The starting design is a 94-residue minibinder that lays its first two helices against a DUF1851 domain-containing protein from Nocardia.

Target sequence: MGTVTSVPFRLIGDLRMDRVMPAWAEHYPRYDTVVGYSDLGHAFLMSSRTGEYGILDPYSPGVKDYGSYTEVTEFVSEVLFDPNVITYVLQPQHVAEIRKRLGPLAADEVYIATPYPFLGGSEAPDAYQKGGVWVFFDLVAQAQDFE

Starting binder sequence: MSFRRKAKIIKKFMKRLLRDEDSNPSDANIIAKNIILLFEKLLIQLKSSGGSGGSDDDSDDDDDDDVEVLKALKVEIMALFAKLKRHFREEERR

Predicted structure:
Amino acid sequence: MGTVTSVPFRLIGDLRMDRVMPAWAEHYPRYDTVVGYSDLGHAFLMSSRTGEYGILDPYSPGVKDYGSYTEVTEFVSEVLFDPNVITYVLQPQHVAEIRKRLGPLAADEVYIATPYPFLGGSEAPDAYQKGGVWVFFDLVAQAQDFE
Amino acid sequence: MSFRRKAKIIKKFMKRLLRDEDSNPSDANIIAKNIILLFEKLLIQLKSSGGSGGSDDDSDDDDDDDVEVLKALKVEIMALFAKLKRHFREEERR
């Protein structure tokens, strides 16, 4: 298993969005599948009907649609390795600073700016904690006031 | 963000902590830090509305209601944090 451990994201098997991120699934019904997430808690979403992929920023909040791809590997090569997505979404240098302080993420963990930036919290590298990715999406949805 | 919306989010997060007795300590800490930030913001908002020398004549009457909401939230937050602190101390012994 020669996986590069410094990539600032994880790909997972296709998970049903309505199971793992139900509040977000209701709010963004265009997408029905979660294919991964960034170390900073962006969700990579897909429509099983159209092959469209989007990236959810839970802090804005919002989903940017990046169009259709036949396979997740094309989404990775065309979108996640695009220089603008690397710079403004994945933020590998920022993640590296956070990882120095907190250590590596477990399989279902993300780095979480705490308190949340949209509530007035800092995104400085020392303002992060590790937390479960699915609990994170649920908590942020509550703070965004989806219910 | 309005005072009322901040108070609503605080109440949601406190309810979450009270229901999830088996909360992961990391998740509980994230919730607690958000509650603290929002409460601090409410304090600042109340000071700003009362501390301005040039108040508007169209001031809303809910300043008194906001003070009572803040007092109630402070009591509830402090009680919740004491309970969480005791709970996690007991988990460490296991």
């Amino acid at each position: 298993m020669g996986t590069v451990t410094s990539v600032p994201f994880r790909l997972i098997g296709d998970l049903r969005m309505d199971r793992v991120m139900p509040a977000w699934a209701e709010h963004y019904p265009r997408y029905d599948t979660v294919v991964g997430y960034s170390d900073l808690g962006h969700a990579f979403l897909m429509s099983s009907r159209t092959g469209e992929y989007g990236i959810l920023d839970p802090y804005s909040p919002g989903v940017k649609d990046y169009g259709s791809y036949t396979e997740v590997t094309e989404f990775v090569s065309e979108v996640l390795f695009d220089p603008n997505v690397i710079t403004y979404v994945l933020q590998p240098q920022h993640v590296a600073e956070i990882r120095k302080r907190l250590g590596p993420l477990a399989a279902d963990e993300v780095y979480i700016a705490t308190p949340y930036p949209f509530l007035g919290g800092s995104e400085a590298p020392d303002a992060y904690q590790k937390g479960g990715v699915w609990v994170f999406f649920d908590l942020v949805a509550q703070a965004q006031d989806f219910e | 963000m309005s005072f009322r919306r901040k108070a609503k989010i605080i109440k949601k997060f406190m309810k979450r902590l009270l229901r999830d007795e088996d909360s992961n300590p990391s998740d509980a800490n994230i919730i607690a830090k958000n509650i603290i930030l929002l409460f601090e913001k409410l304090l600042i908002q109340l000071k700003s509305s009362g501390g301005s020398g040039g108040s508007d004549d169209d001031s809303d009457d809910d300043d008194d209601d906001d003070v009572e909401v803040l007092k109630a939230l402070k009591v509830e937050i402090m009680a919740l944090f004491a309970k969480l602190k005791r709970h996690f101390r007991e988990e460490e012994r296991r």

On the binder's first helix, Arg5, Lys8 and Lys12 form salt bridges with target Asp145, while Ile9 and Phe13 meet a nonpolar patch around target Leu139 and Ala143. The second helix follows the target from Thr114 to Gly120 and also reaches Gln129 and Val135. All structures and binding effects here are computed, not measured. Each mutant is compared with the template, the best design up to that point, and substitutions are always in the binder.

The first mutant changes isoleucine 30, which lies against target Thr114, Tyr116 and Gln129, to asparagine. The substitution is predicted to weaken binding and is dropped. Asn30 hydrogen-bonds to Thr114 but loses Gln129, and the new bond probably does not repay burying a polar amide in place of hydrocarbon.

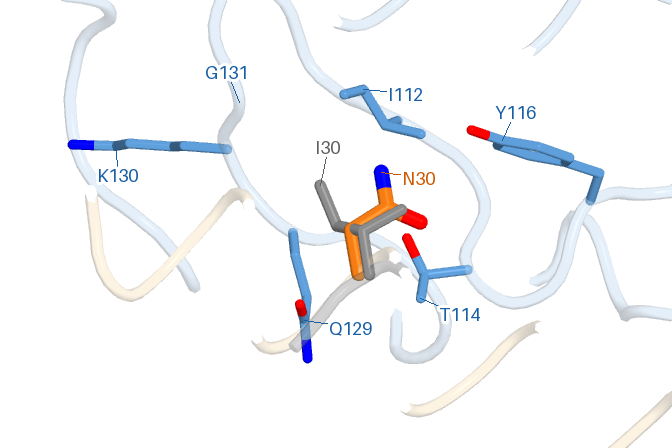
Isoleucine 30 (gray) to asparagine (orange), with target residues in blue, including Thr114, Tyr116 and Gln129. Dashes in these pictures mark polar contacts in a single prediction; the text follows the consensus of the predictions, so the two can differ.

The binder is next altered by changing arginine 16, which pairs with target Asp138 and touches Leu139, to tyrosine. Its predicted grip tightens, and this mutant becomes the template. Tyr16 rests against Val135, Asp138 and Leu139. A ring covering this largely nonpolar surface seems worth more than the old salt bridge, even though binder Lys8 and Lys12 also lose their bridges to Asp145.

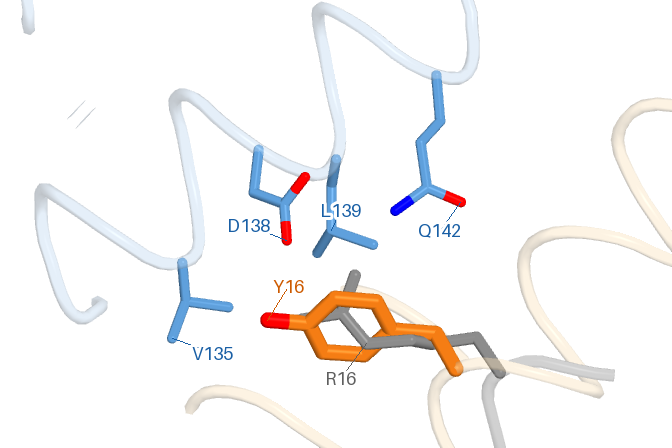
Arginine 16 to tyrosine, beside target Val135, Asp138 and Leu139.

Serine 26 hydrogen-bonds to the backbone of target Lys130. Upon changing it to tyrosine, the complex is expected to form about as readily, so the template stays. The ring leans on Lys130, apparently an even trade for the hydrogen bond.

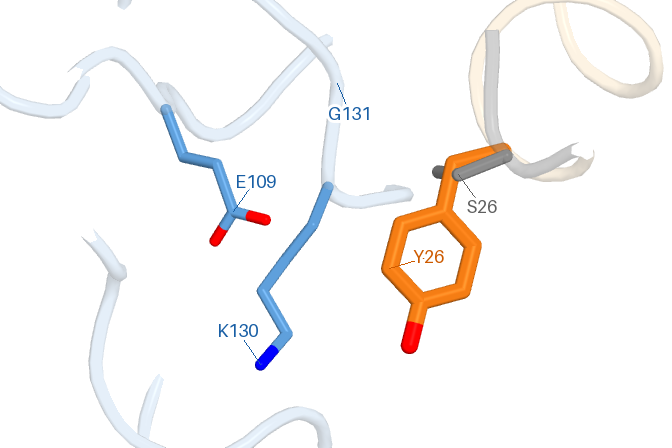
Serine 26 to tyrosine, near target Glu109, Lys130 and Gly131.

The next mutant combines tyrosine 16 to leucine, isoleucine 30 to tyrosine, asparagine 34 to phenylalanine and leucine 37 to valine. The old residues cover target Leu139, Thr114 and Pro115 through Gly120, with Asn34 hydrogen-bonding to the Tyr116 backbone. Predicted binding is far weaker, and the set is discarded. No reliable arrangement of the complex emerges. Two new rings may crowd the second helix, but no single substitution can be blamed.

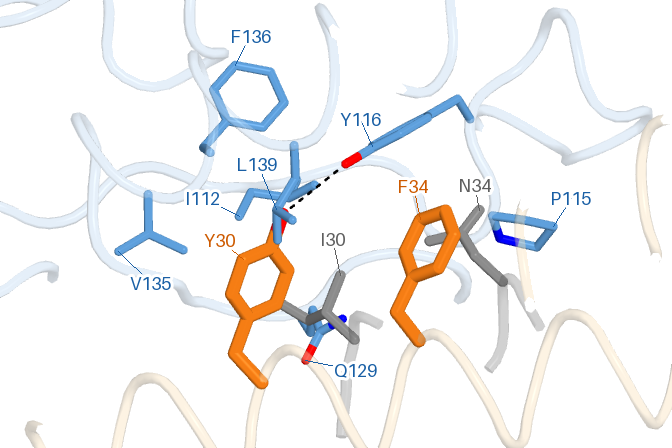
Isoleucine 30 to tyrosine and asparagine 34 to phenylalanine, among target Ile112, Pro115, Tyr116 and Gln129.

Isoleucine 31, which contacts target Leu139, is then changed to alanine. The modelled grip tightens, making this the template. Ala31 only grazes Leu139, but binder Lys8 and Lys12 regain their bridges to Asp145, and Ile30 again meets Tyr116. The smaller side chain may let its neighbors settle more closely.

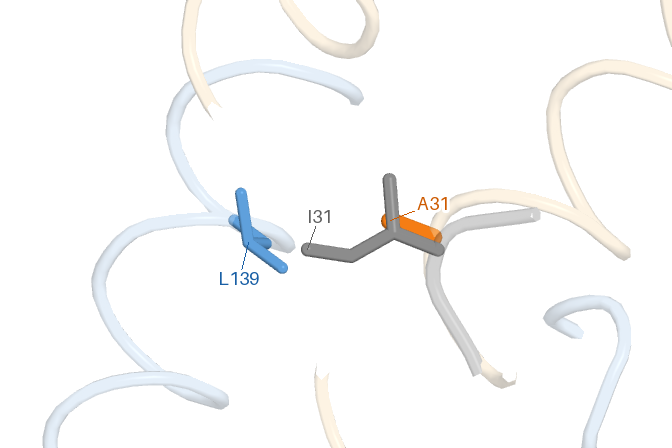
Isoleucine 31 to alanine, beside target Leu139.

Another mutant changes serine 23 to leucine, isoleucine 36 to threonine, aspartate 58 to proline and leucine 80 to threonine, none of which has a lasting contact with the target. The complex is predicted to form more readily, and all four are carried forward. The new residues also stay off the target, and binder Ile30 slips from Tyr116. The contacts do not explain the gain, nor can it be assigned to one substitution.

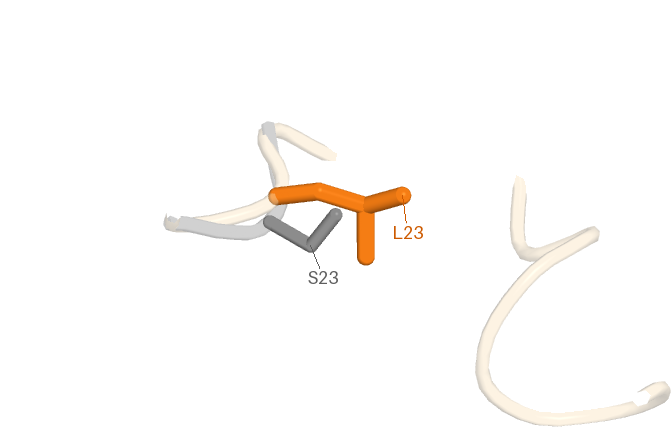
Serine 23 to leucine, with no target residue near enough to show.

Changing asparagine 29, which only brushes target Gln129, to aspartate is predicted to leave binding essentially unchanged, and the template stands. Asp29 and binder Lys33 both gain hydrogen bonds to Gln129. Such bonds may merely replace ones made with water.

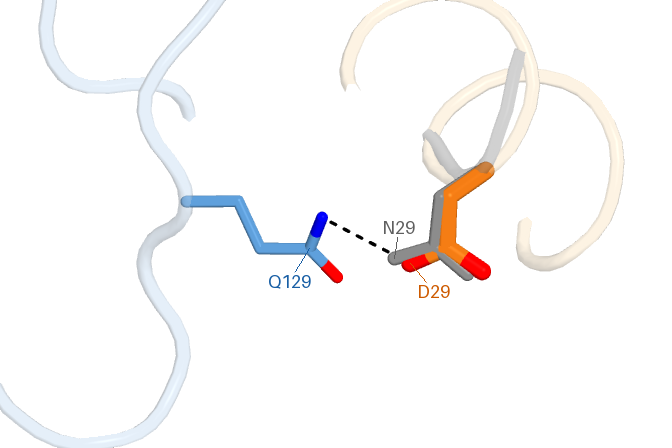
Asparagine 29 to aspartate, beside target Gln129.

The binder is then altered by changing lysine 41, at the fringe of target Leu119 and Gly120, to glutamine. Its computed grip stays much as it was, and the substitution is not adopted. Gln41 hydrogen-bonds to the Leu119 backbone, but binder Arg5 loses its bridge to Asp145, so the effects may cancel.

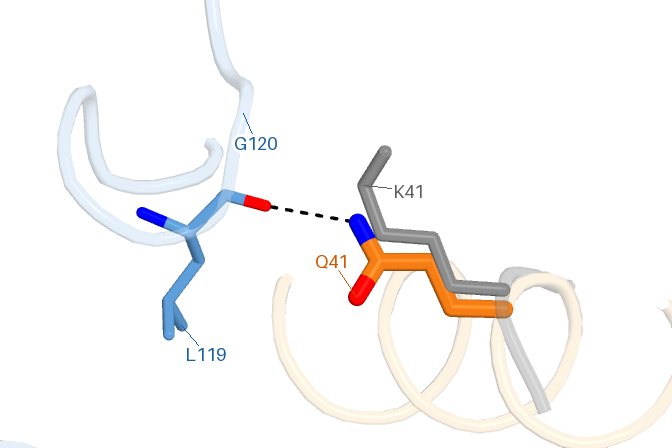
Lysine 41 to glutamine, near target Leu119 and Gly120.

The next substitutions are arginine 19 to glutamate, aspartate 22 to glycine, leucine 37 to serine and glutamate 76 to lysine. Only Leu37 is in steady contact, covering target Pro115, Leu119 and Gly120. The complex is expected to form far less readily, and the mutant is rejected. The binder shifts: Ser37 retains only Leu119, Lys76 reaches Gln142, and Arg5 lets go of Gln144 and Asp145. Losing the leucine's nonpolar bulk is a plausible cause, though it is not tested alone.

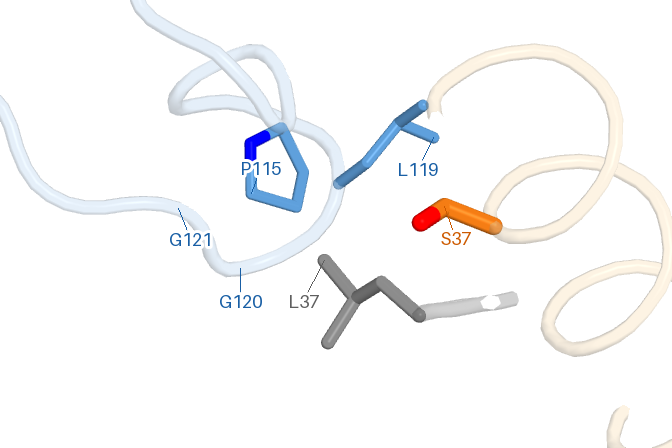
Leucine 37 to serine, facing target Pro115, Leu119 and Gly120.

A further mutant changes isoleucine 9 to valine, isoleucine 30 to methionine, asparagine 34 to threonine and leucine 37 to methionine. Ile9 touches target Ala143, and the others line the surface from Ile112 to Gly120. Predicted binding is much weaker, so the template is retained. Val9 still meets Ala143, but Met30 keeps only Ile112, Met37 keeps only Pro115, and Thr34 lacks the bond to Tyr116. Together these losses suggest that the second helix needs the right shapes as well as the right polarity.

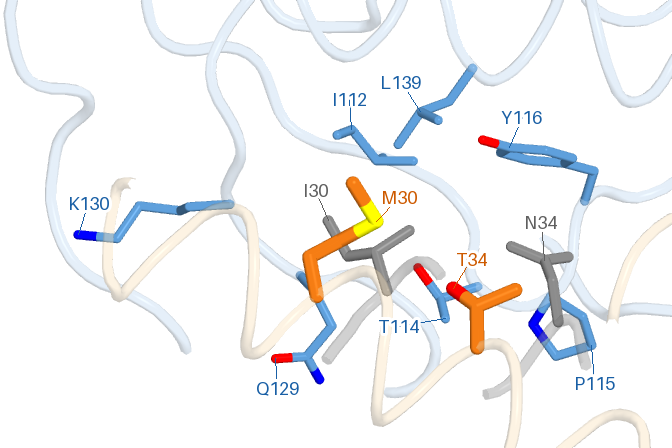
Isoleucine 30 to methionine and asparagine 34 to threonine, near target Ile112, Thr114, Pro115 and Tyr116.

The binder is next altered by isoleucine 9 to methionine, lysine 12 to histidine, alanine 31 to leucine and leucine 38 to tryptophan. The old residues meet target Ala143, Gln142 and Asp145, Leu139 (faintly), and Leu119, respectively. The predicted grip loosens greatly, and none is kept. The binder cannot be placed with confidence; added bulk at positions 31 and 38 may contribute.

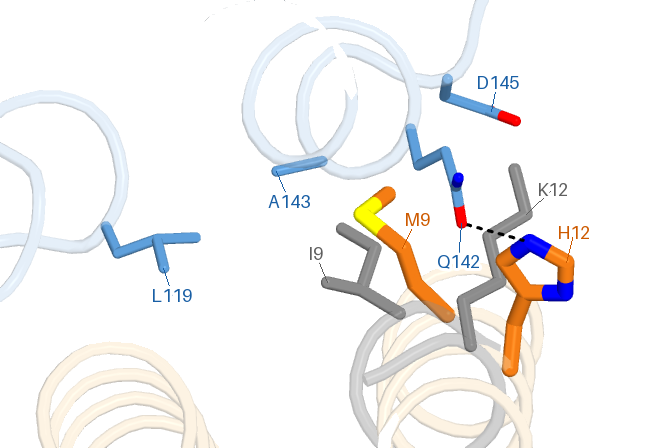
Isoleucine 9 to methionine and lysine 12 to histidine, near target Gln142, Ala143 and Asp145.

Aspartate 27 hydrogen-bonds to the backbone of target Gly132 and touches Val135. Upon changing it to asparagine, the modelled complex forms far less readily, and aspartate stays. Asn27 keeps both contacts and adds Gly131, while binder Arg5 loses its bond to Gln144. These small differences hardly explain so large a drop. The charge may matter, since a carboxylate accepts hydrogen bonds more strongly than an amide.

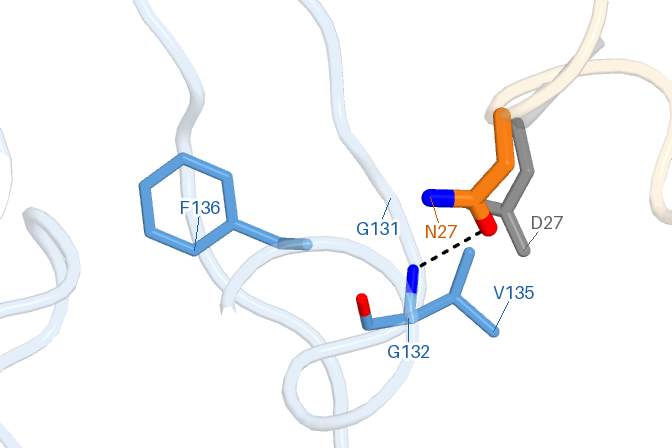
Aspartate 27 to asparagine, beside target Gly131, Gly132 and Val135.

Isoleucine 9, against target Ala143, is now changed to methionine alone. This is predicted to weaken binding sharply and is set aside. Met9 reaches Leu119 as well as Ala143, but binder Arg5 loses Gln144 and Lys8 loses Asp145. The longer side chain probably displaces the start of the helix, and it could account for much of the loss in the earlier mutant containing it.

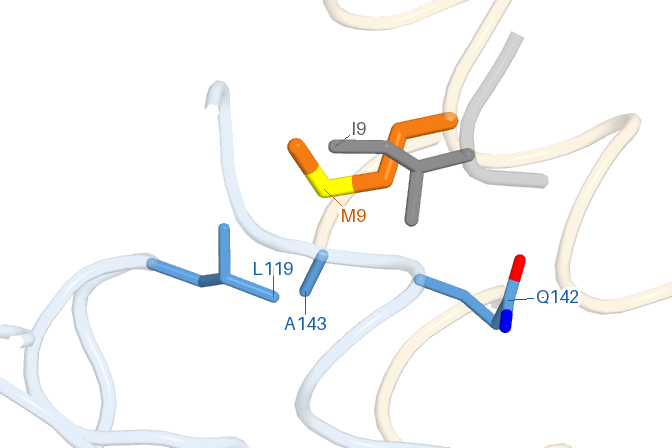
Isoleucine 9 to methionine, near target Leu119, Gln142 and Ala143.

Lysine 12, which touches target Gln142 and pairs with Asp145, is changed to arginine. The expected grip is about the same, leaving the template in place. Arg12 hydrogen-bonds to the Gln142 backbone, which may offset the loss of Asp145 by both this position and binder Lys8.

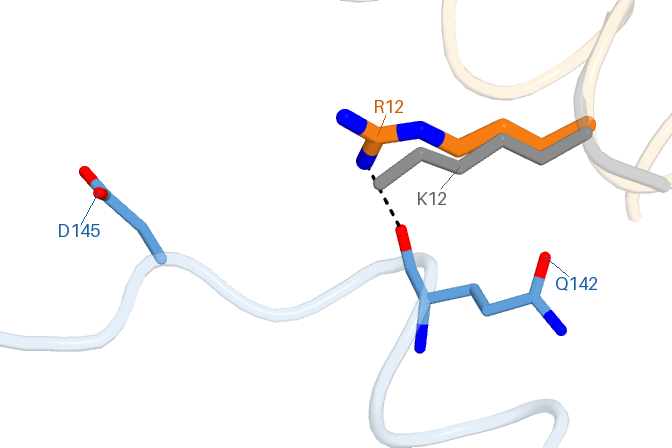
Lysine 12 to arginine, beside target Gln142 and Asp145.

Another mutant combines aspartate 27 to isoleucine, isoleucine 30 to tyrosine, lysine 33 to threonine and leucine 37 to glutamine, replacing contacts with target Gly132, Ile112, Thr114 and Leu119, among others. The complex is predicted to form far less readily, and the set is dropped. The binder moves to a different site, with Ile27 and Tyr30 near target Phe81, while Thr33 and Gln37 find no lasting partner. The second helix apparently no longer fits its original surface.

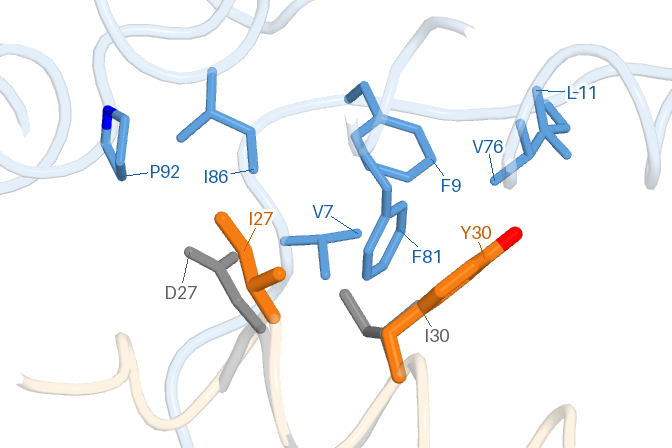
Isoleucine 30 to tyrosine and aspartate 27 to isoleucine, with the old binder overlaid on the mutant, near target Val7, Phe9, Phe81 and Pro92.

The next mutant changes lysine 12 to leucine, serine 26 to asparagine, lysine 33 to proline and lysine 41 to serine. Lys12 meets target Gln142 and Asp145, Lys33 touches Thr114, and the other two skim the surface. Predicted binding is far weaker, and the template is kept. Asn26 bonds to Glu109 and Pro33 meets Thr114 and Pro115, but the lysine bridges to Asp145 and the bond from binder Asp27 to Gly132 disappear. Lost charge and a proline within the helix are both plausible causes.

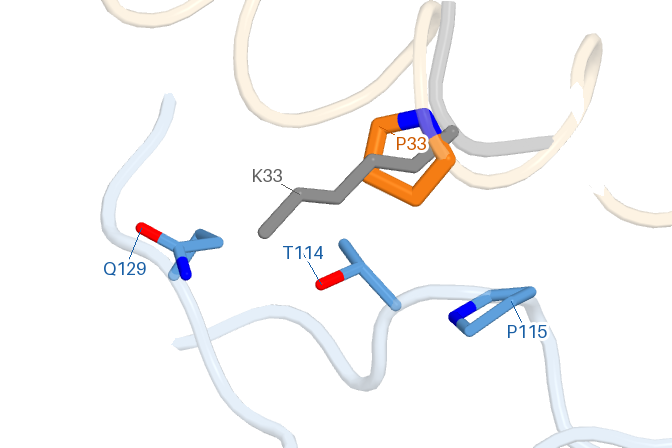
Lysine 33 to proline, near target Thr114, Pro115 and Gln129.

The best design therefore carries Tyr16, Leu23, Ala31, Thr36, Pro58 and Thr80. It is predicted to bind far better than the starting design, with a confidently modelled interface.

Final binder sequence: MSFRRKAKIIKKFMKYLLRDEDLNPSDANIAAKNITLLFEKLLIQLKSSGGSGGSDDPSDDDDDDDVEVLKALKVEIMATFAKLKRHFREEERR

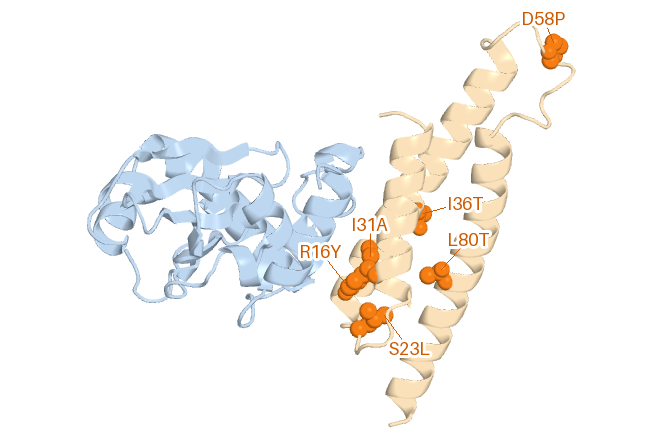
The final complex, with the target pale blue, the binder pale orange and the substituted side chains as orange spheres.

For this target, the predictions favor a nonpolar center bordered by polar anchors. On the first helix, Ile9, Phe13 and an aromatic residue at position 16 cover target Val135, Leu139 and Ala143, while basic residues at 5, 8 and 12 face Asp145. On the second, they favor aspartate at 27 against target Gly132, isoleucine at 30 over Thr114, and a small residue at 31. Asn34, bonded to the Tyr116 backbone, and Leu37 and Leu38, against Leu119, also carry the interface, although they are varied only in combinations.

Extra polar bonds from positions 29 and 41 bring no predicted gain. The substitutions to avoid are methionine at 9, asparagine at 27 or 30, and replacement of several of the second helix's contact residues at once.